The target was a carboxymuconolactone decarboxylase-like domain-containing protein from Sphingomonadales.

Target sequence: MEGFPVVTRDACDETQRRLWDELTLGPRGFYTGGAEARRLPDLYNAWMQFPEFGEQMLRLGDALRSNHELSGRLREIVVLTTSALLGAQVEFDFHIPFAQNEGLTEAVIDALHCGVTPPFDNVADRAVYQANVQLVREGAMTADVRDAVLDAIGHRGLMQLIAAVMLYTVTAWTTNIARVQLADDFSADPQRLKDFFAGKPET

Starting binder, a nanobody (VHH) numbered sequentially along its chain: QLQLVESGGGLVQAGGSMRLSCAASGSISTYHMGWHRQAPGKQRELVAAISPRGGGTDDSVKGRFTISRDNTKNTVYLQMNSLKVEDTAVYYCARSSRPKRKEYEYWGQGTQVTVSS

Predicted structure:
């Protein structure tokens, strides 16, 4: 069968239930369904097959959103670039509003979608894009691209870039295999989603 | 079998303009379409691409080229302006193998563009 088995809360074992409750009752509850959730979004449903892994991916996402050397804008460049390179159109489309909220132009988003070099007007954006492409295609960086990334965001930012490319590679592979429809199951305030993915404090 | 037929190439002087067309024998509306070029002794490179979301050009042609399509005619166009001698190449039209995927599988025979000084 295609995709992953649907896990319901009642069918969870102890480790799965811990991840379910964190997803629905924690900071993500506003878009995962809260206490009344009956089905997880397809990405998180897939992670129920290895809930120990899912827990660590949530911690990684939290760390990336709460640290700013790799800014919210640069994270959106990473998710769009990685998704485009890996053919993860559902993940790409889900992030378009968040990229727009970070000020990426339609010209940049269209170029990323089509696989042509984006018309970046910012040195940091270009450096992060180039490093992202090299990491996904070759598993390494050339010295000149690494140095450009270091100049823009430092070593702490470089490690955040590596972590973000890893996270969004996992989400791209998962959504490709699961054939997910991320947008169909969300009933959440669009601005709250934008703030969440931007890493803004809740008010 | 999907066929792609390029037309519109030829000789043009530097600074001139040229429009390439790519007629497809089947639907293109849900696919990635691309224009690639291969200069003598060089690797084939993507210069413009278009998908249902919209199109873009590679930085190597820096705003001089424009890609468009007419889904009712199953045709993709490449408008090339301010042509340079370095733009001399065989230009190929390609379509992705699957909707929403960028893996180009179907290729035209190519059309020669020669830019003279």
């Amino acid at each position: 069968m295609e995709g992953f088995p649907v896990v319901t809360r009642d069918a969870c074992d102890e480790t799965q239930r811990r991840l379910w409750d964190e997803l629905t009752l924690g900071p993500r509850g506003f878009y995962t369904g809260g206490a009344e959730a009956r089905r997880l979004p397809d990405l998180y449903n897939a992670w129920m097959q290895f809930p120990e892994f899912g827990e660590q991916m949530l911690r990684l996402g939290d760390a990336l959103r709460s640290n700013h050397e790799l800014s919210g804008r640069l994270r959106e460049i990473v998710v769009l670039t990685t998704s485009a390179l890996l053919g993860a159109q559902v993940e790409f489309d889900f992030h378009i509003p968040f990229a727009q909220n970070e000020g990426l132009t339609e010209a940049v988003i269209d170029a990323l979608h089509c696989g042509v070099t984006p018309p970046f007007d910012n040195v940091a954006d270009r450096a992060v894009y180039q490093a992202n492409v090299q990491l996904v295609r070759e598993g390494a960086m050339t010295a000149d691209v690494r140095d450009a990334v270091l100049d823009a965001i430092g070593h702490r930012g470089l490690m955040q870039l590596i972590a973000a490319v890893m996270l969004y590679t996992v989400t791209a592979w998962t959504t490709n295999i699961a054939r997910v429809q991320l947008a169909d199951d969300f009933s959440a305030d669009p601005q709250r989603l934008k703030d969440f993915f931007a890493g803004k404090p809740e008010t | 079998q999907l066929q792609l037929v390029e037309s519109g190439g030829g000789l043009v002087q530097a600074g001139g303009s040229m429009r390439l067309s790519c007629a497809a024998s089947g639907s293109i509306s849900t696919y990635h379409m691309g224009w690639h070029r291969q200069a003598p002794g060089k690797q084939r490179e993507l210069v413009a691409a278009i998908s249902p979301r919209g199109g873009g050009t590679d930085d190597s042609v820096k705003g001089r080229f424009t890609i468009s399509r007419d889904n009712t005619k199953n045709t993709v166009y490449l408008q090339m302006n301010s042509l340079k001698v370095e733009d001399t190449a065989v230009y190929y039209c390609a379509r992705s193998s699957r909707p929403k995927r960028k893996e180009y599988e179907y290729w035209g025979q190519g059309t020669q563009v020669t830019v003279s000084s």

All structures and changes in binding were computed predictions, and none was measured in the laboratory.

Variant H32G/T57R showed a predicted loss in affinity relative to the starting sequence, which remained the parent. In the parent, His32 of the binder's CDR1 lay against target His113, while Thr57 in CDR2 grazed target Val116 and Thr117. The variant could not be placed reliably on the target. Removing the histidine ring or adding a long, charged arginine could each have been responsible.

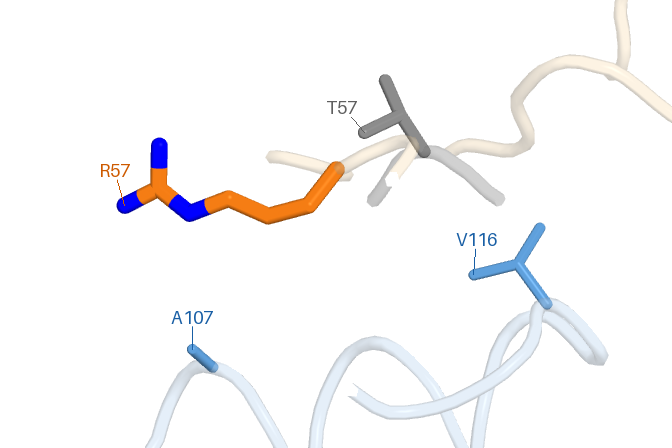
T57R is shown near target Ala107 and Val116, with the variant laid onto the parent's pose, the old side chain in gray, the new one in orange and target residues in blue. In every panel, a dashed line is a polar contact in that particular model; the text counts only contacts that most of the models share.

Given I50V and G56S, predicted binding dropped, and the pair was not kept. Both CDR2 positions had been at the edge of contact, Ile50 with target Cys114 and Gly56 with target Cys114 and Val116. No dependable structure of the complex emerged. A serine hydroxyl may have suited this largely nonpolar patch poorly, or the shorter valine may have given CDR2 less support.

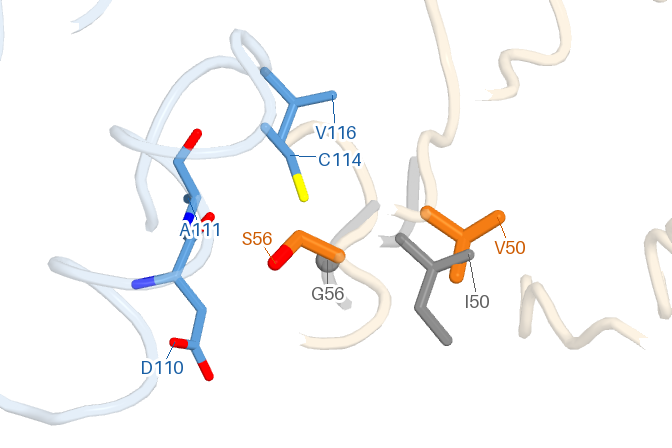
G56S and I50V are shown with target Asp110, Ala111, Cys114 and Val116.

Carrying G56A, the binder formed a stronger modelled interaction than the parent sequence did. Where glycine had only brushed target Cys114 and Val116, alanine packed against Ala111 and Cys114 on a target helix, suggesting that its methyl group filled a small nonpolar gap. Binder Asp59 also gained a backbone-to-backbone hydrogen bond with target Thr117, although binder Arg53 lost contact with target Ile96. G56A was carried forward.

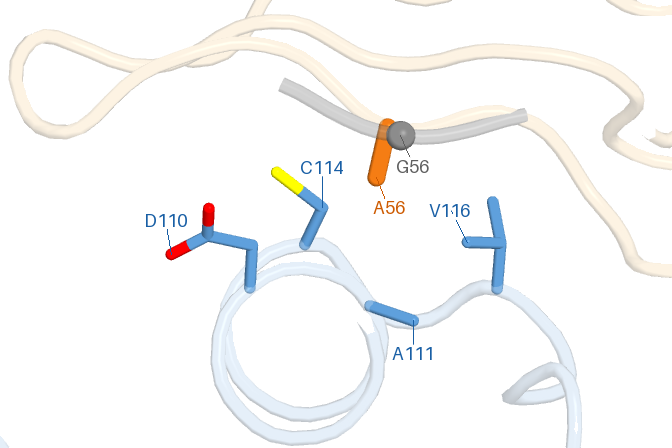
G56A is shown with target Asp110, Ala111, Cys114 and Val116.

In the T57Y/K100G variant, predicted recognition of the target was far poorer than in the parent sequence, and the variant was set aside. Binder Thr57 had made only slight contact with target Val116 and Thr117, as had Lys100 in CDR3 with target Gln89. The variant had no well-defined binding position. Such marginal contacts did not explain so large a loss, and the effects of the two replacements could not be separated.

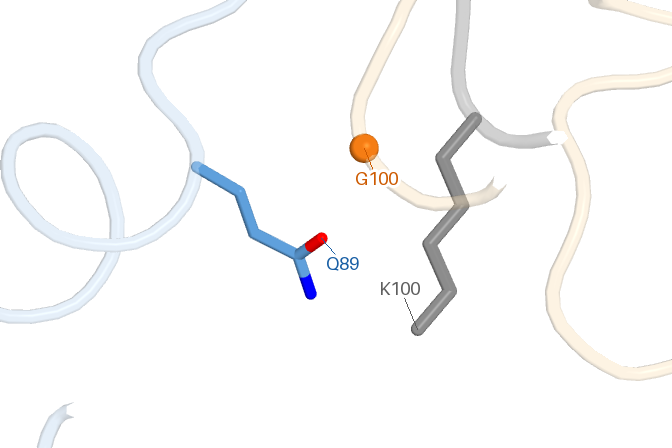
K100G is shown beside target Gln89.

For A56L, binding was expected to fall sharply, so alanine was retained. Binder Ala56 had fitted against target Ala111 and Cys114, whereas the leucine variant yielded no credible complex. Together with the gain from glycine to alanine, this suggested a space large enough for a methyl group but too shallow for a branched side chain, even a hydrophobic one.

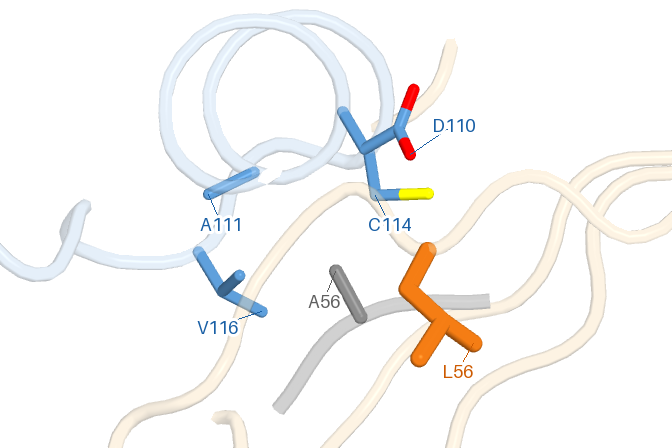
A56L is shown laid onto the parent's pose, with target Asp110, Ala111, Cys114 and Val116.

G55A rendered the binder much less sticky toward the target in the prediction and was not adopted. Gly55 in CDR2 had no consistent target contact, and the variant's placement was uncertain, so contacts did not account for the result. Glycine can adopt backbone angles that are unfavorable for other residues, and the CDR2 turn may have depended on that freedom.

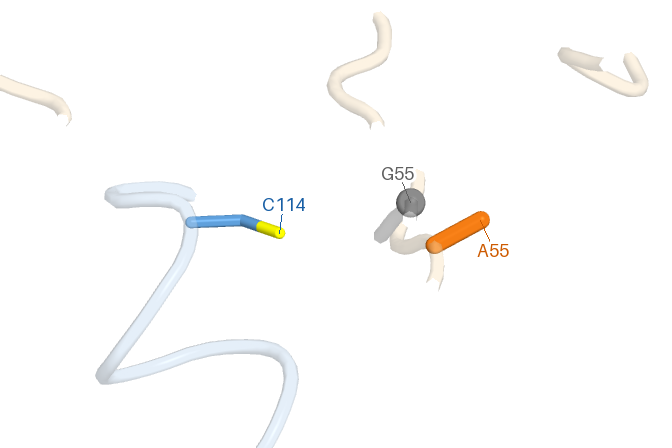
G55A is shown with target Cys114.

Variant S51F showed a large computed loss in affinity and was discarded. In the parent sequence, Ser51 in CDR2 formed a hydrogen bond with target His113. Phenylalanine lacks the hydroxyl needed for that bond, and its ring probably crowded the target helix, although no reliable arrangement of the two proteins was available to confirm this.

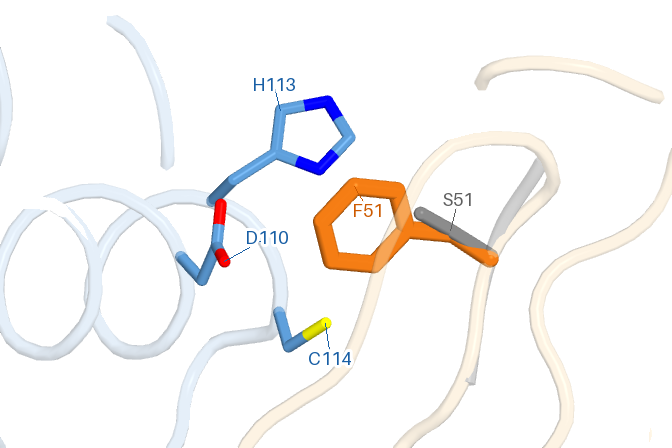
S51F is shown superimposed on the parent's pose, with target Asp110, His113 and Cys114.

With S51G and D58G, predicted binding dropped steeply, and the parent sequence was unchanged. Binder Ser51 had bonded to target His113. Asp58, also in CDR2, had rested against target Val116 and Thr117 and formed hydrogen bonds with both the backbone and the side chain of Thr117. The variant could not be positioned with confidence, plausibly because the glycines removed polar anchors to both the helix and the following loop. The share of each was unresolved.

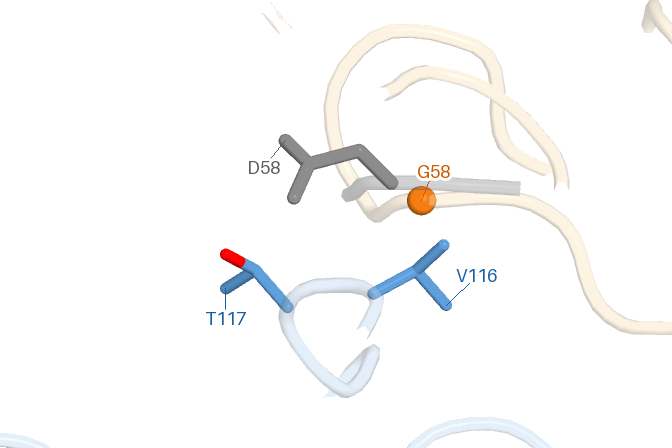
D58G is shown with target Val116 and Thr117.

Carrying R53N, the binder formed a far weaker predicted interaction than the parent sequence, and the replacement was rejected. Arg53 in CDR2 had made salt bridges with target Glu106 and Asp110 while lying against target His113. The variant gave no trustworthy bound structure. Asparagine is short and neutral, so the loss was consistent with a need for reach and positive charge next to this acidic surface.

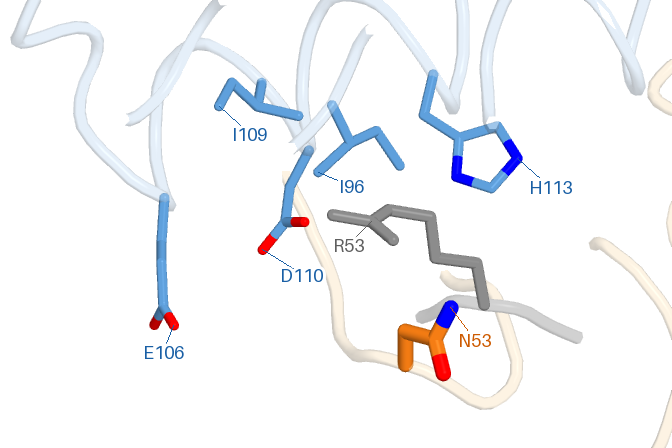
R53N is shown with target Ile96, Glu106, Ile109, Asp110 and His113.

In the A49F/K102D variant, modelled recognition was much poorer, and neither replacement was kept. Binder Ala49 in CDR2 and Lys102 in CDR3 had both contacted target Cys114, and the lysine had also formed hydrogen bonds with the backbone of target Ala84 and His113. How the variant would sit on the target was unclear. Phenylalanine may have been too large for the alanine's place, and an aspartate side chain cannot donate hydrogen bonds to backbone carbonyls as lysine can. Either might have sufficed.

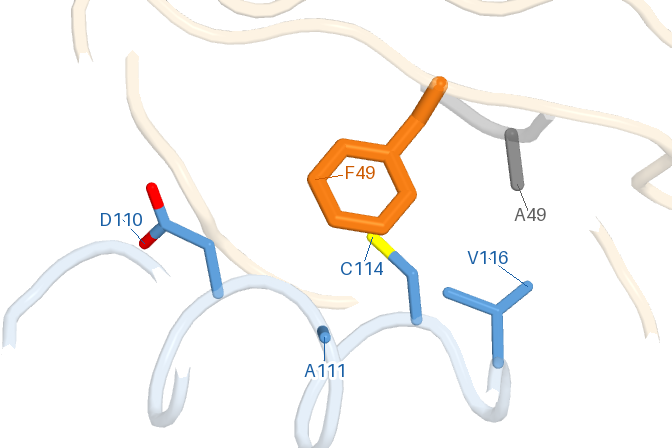
A49F is shown with target Asp110, Ala111, Cys114 and Val116.

Together, H32M and R101S were predicted to make the binder stickier toward the target, and both entered the parent sequence. Binder His32 had by then only skimmed target His113, whereas the flexible, nonpolar methionine packed against both His113 and Cys114. Position 101 in CDR3 had no persistent target contact before or after. Binder Lys102 gained packing against target His113 but lost its contact with Cys114 and its hydrogen bond to the Ala84 backbone. The contacts suggested a better fit at position 32, although an indirect contribution from Ser101 could not be excluded.

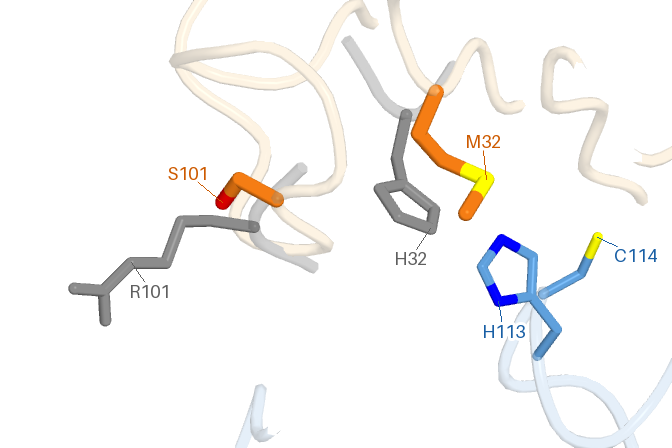
H32M and R101S are shown with target His113 and Cys114.

Variant T57Y/E103F showed a large predicted loss in affinity and was not pursued. Binder Thr57 had lightly touched target Val116 and Thr117, and Glu103 in CDR3 had no stable target contact. No convincing complex was obtained. As with H32G/T57R and T57Y/K100G, a loss accompanied a large residue at position 57, which suggested poor tolerance of bulk there, although that position was never changed alone.

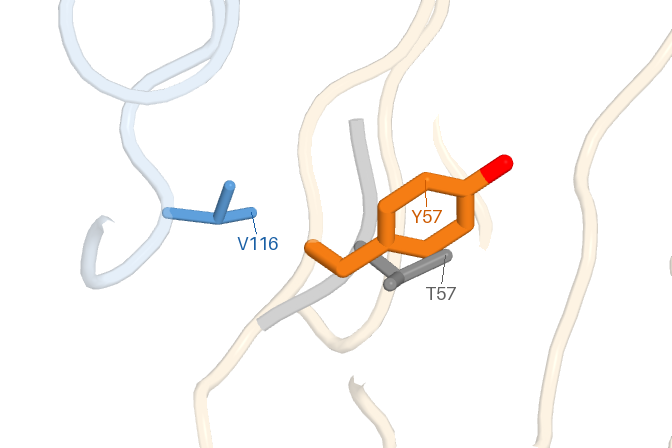
T57Y is shown overlaid on the parent's pose, beside target Val116.

Given K102L, predicted binding rose, and the replacement was carried forward. Binder Lys102 had contacted target His113 and formed a hydrogen bond with its backbone. Leucine instead settled against target Ala84, Leu85, Cys114 and Gly115, and binder Asp59 gained contacts with target Pro118 and Pro119. This mostly nonpolar patch probably suited a hydrophobic side chain better than a charged one, by enough to outweigh the lost hydrogen bond.

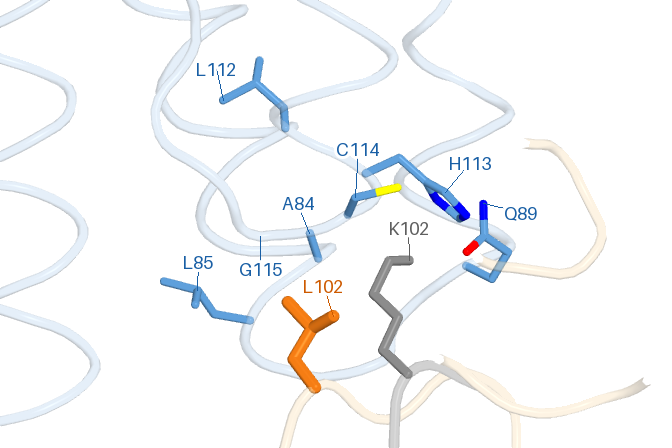
K102L is shown with target Ala84, Leu85, Gln89, Leu112, His113, Cys114 and Gly115.

Carrying R53K and K100G, the binder formed a stronger computed interaction and became the new parent sequence. Binder Arg53 had by this stage shifted its salt bridge to target Asp93, and lysine preserved both that bridge and the contact with target His113. Binder Lys100 had leaned on target Gln89, whereas glycine only just reached target Gly87. These contacts did not clearly explain the gain, and neither replacement could be credited alone. The tolerance of Gly100 here did make T57Y the likelier cause of the loss in T57Y/K100G.

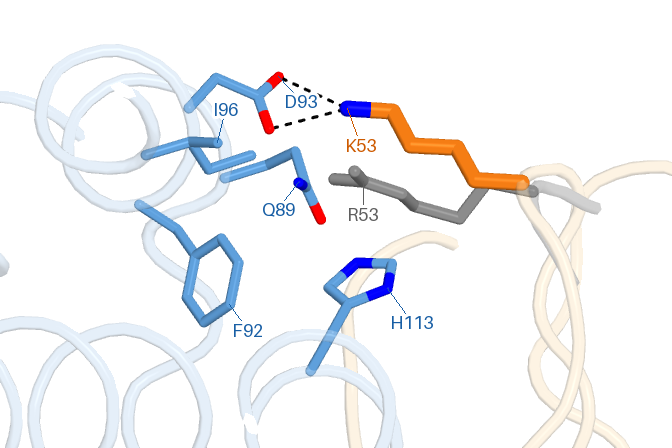
R53K is shown with target Gln89, Phe92, Asp93, Ile96 and His113.

In the D58M variant, predicted recognition was poorer than in the parent sequence, so Asp58 was retained. Methionine kept the contact with target Val116 but lost the packing and hydrogen bonds with target Thr117. Binder Asp59 also lost its backbone bond to Thr117, binder Leu46 its contact with Val116, and binder Lys53 its salt bridge with target Asp93. New contacts from binder Met32 and Ser51 to target His113, and from Lys53 to target Ile96, apparently did not compensate. The aspartate's hydrogen bonds therefore seemed to hold the binder in register with the target loop.

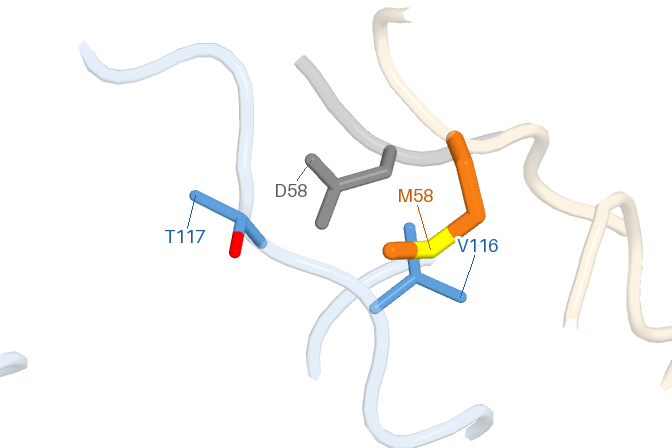
D58M is shown with target Val116 and Thr117.

The best design combined H32M, R53K, G56A, K100G, R101S and K102L. It was predicted to bind far better than the starting sequence, and its interface was modelled with confidence.

Final sequence: QLQLVESGGGLVQAGGSMRLSCAASGSISTYMMGWHRQAPGKQRELVAAISPKGGATDDSVKGRFTISRDNTKNTVYLQMNSLKVEDTAVYYCARSSRPGSLEYEYWGQGTQVTVSS

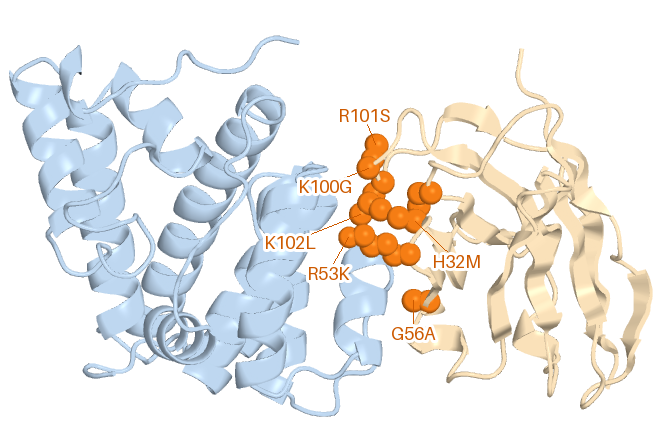
The whole final complex is shown with the target in pale blue, the binder in pale orange and the side chains that differ from the start as orange spheres.

Overall, the predictions favored a binder that surrounded target Cys114 with nonpolar side chains of suitable size: alanines at positions 49 and 56, methionine at 32, and a leucine at 102 that also reached target Ala84 and Leu85. Polar anchors flanked this patch. The favored residues were a small hydrogen-bonding serine at 51 for target His113, a long, positively charged side chain at 53 for nearby acidic residues (Asp93 in the final complex), and an aspartate at 58 for target Thr117. In the binder's framework, Leu46 contacted target Val116, while Asp59 lay along target Thr117 to Pro119 and formed a salt bridge with target Arg126.

The predictions disfavored bulky residues at binder positions 51 and 56, even a methyl group at 55, a short neutral residue at 53, and the loss of hydrogen bonding at 58. On the weaker evidence of paired replacements, they also argued against large side chains at 49 and 57 and a negative charge at 102.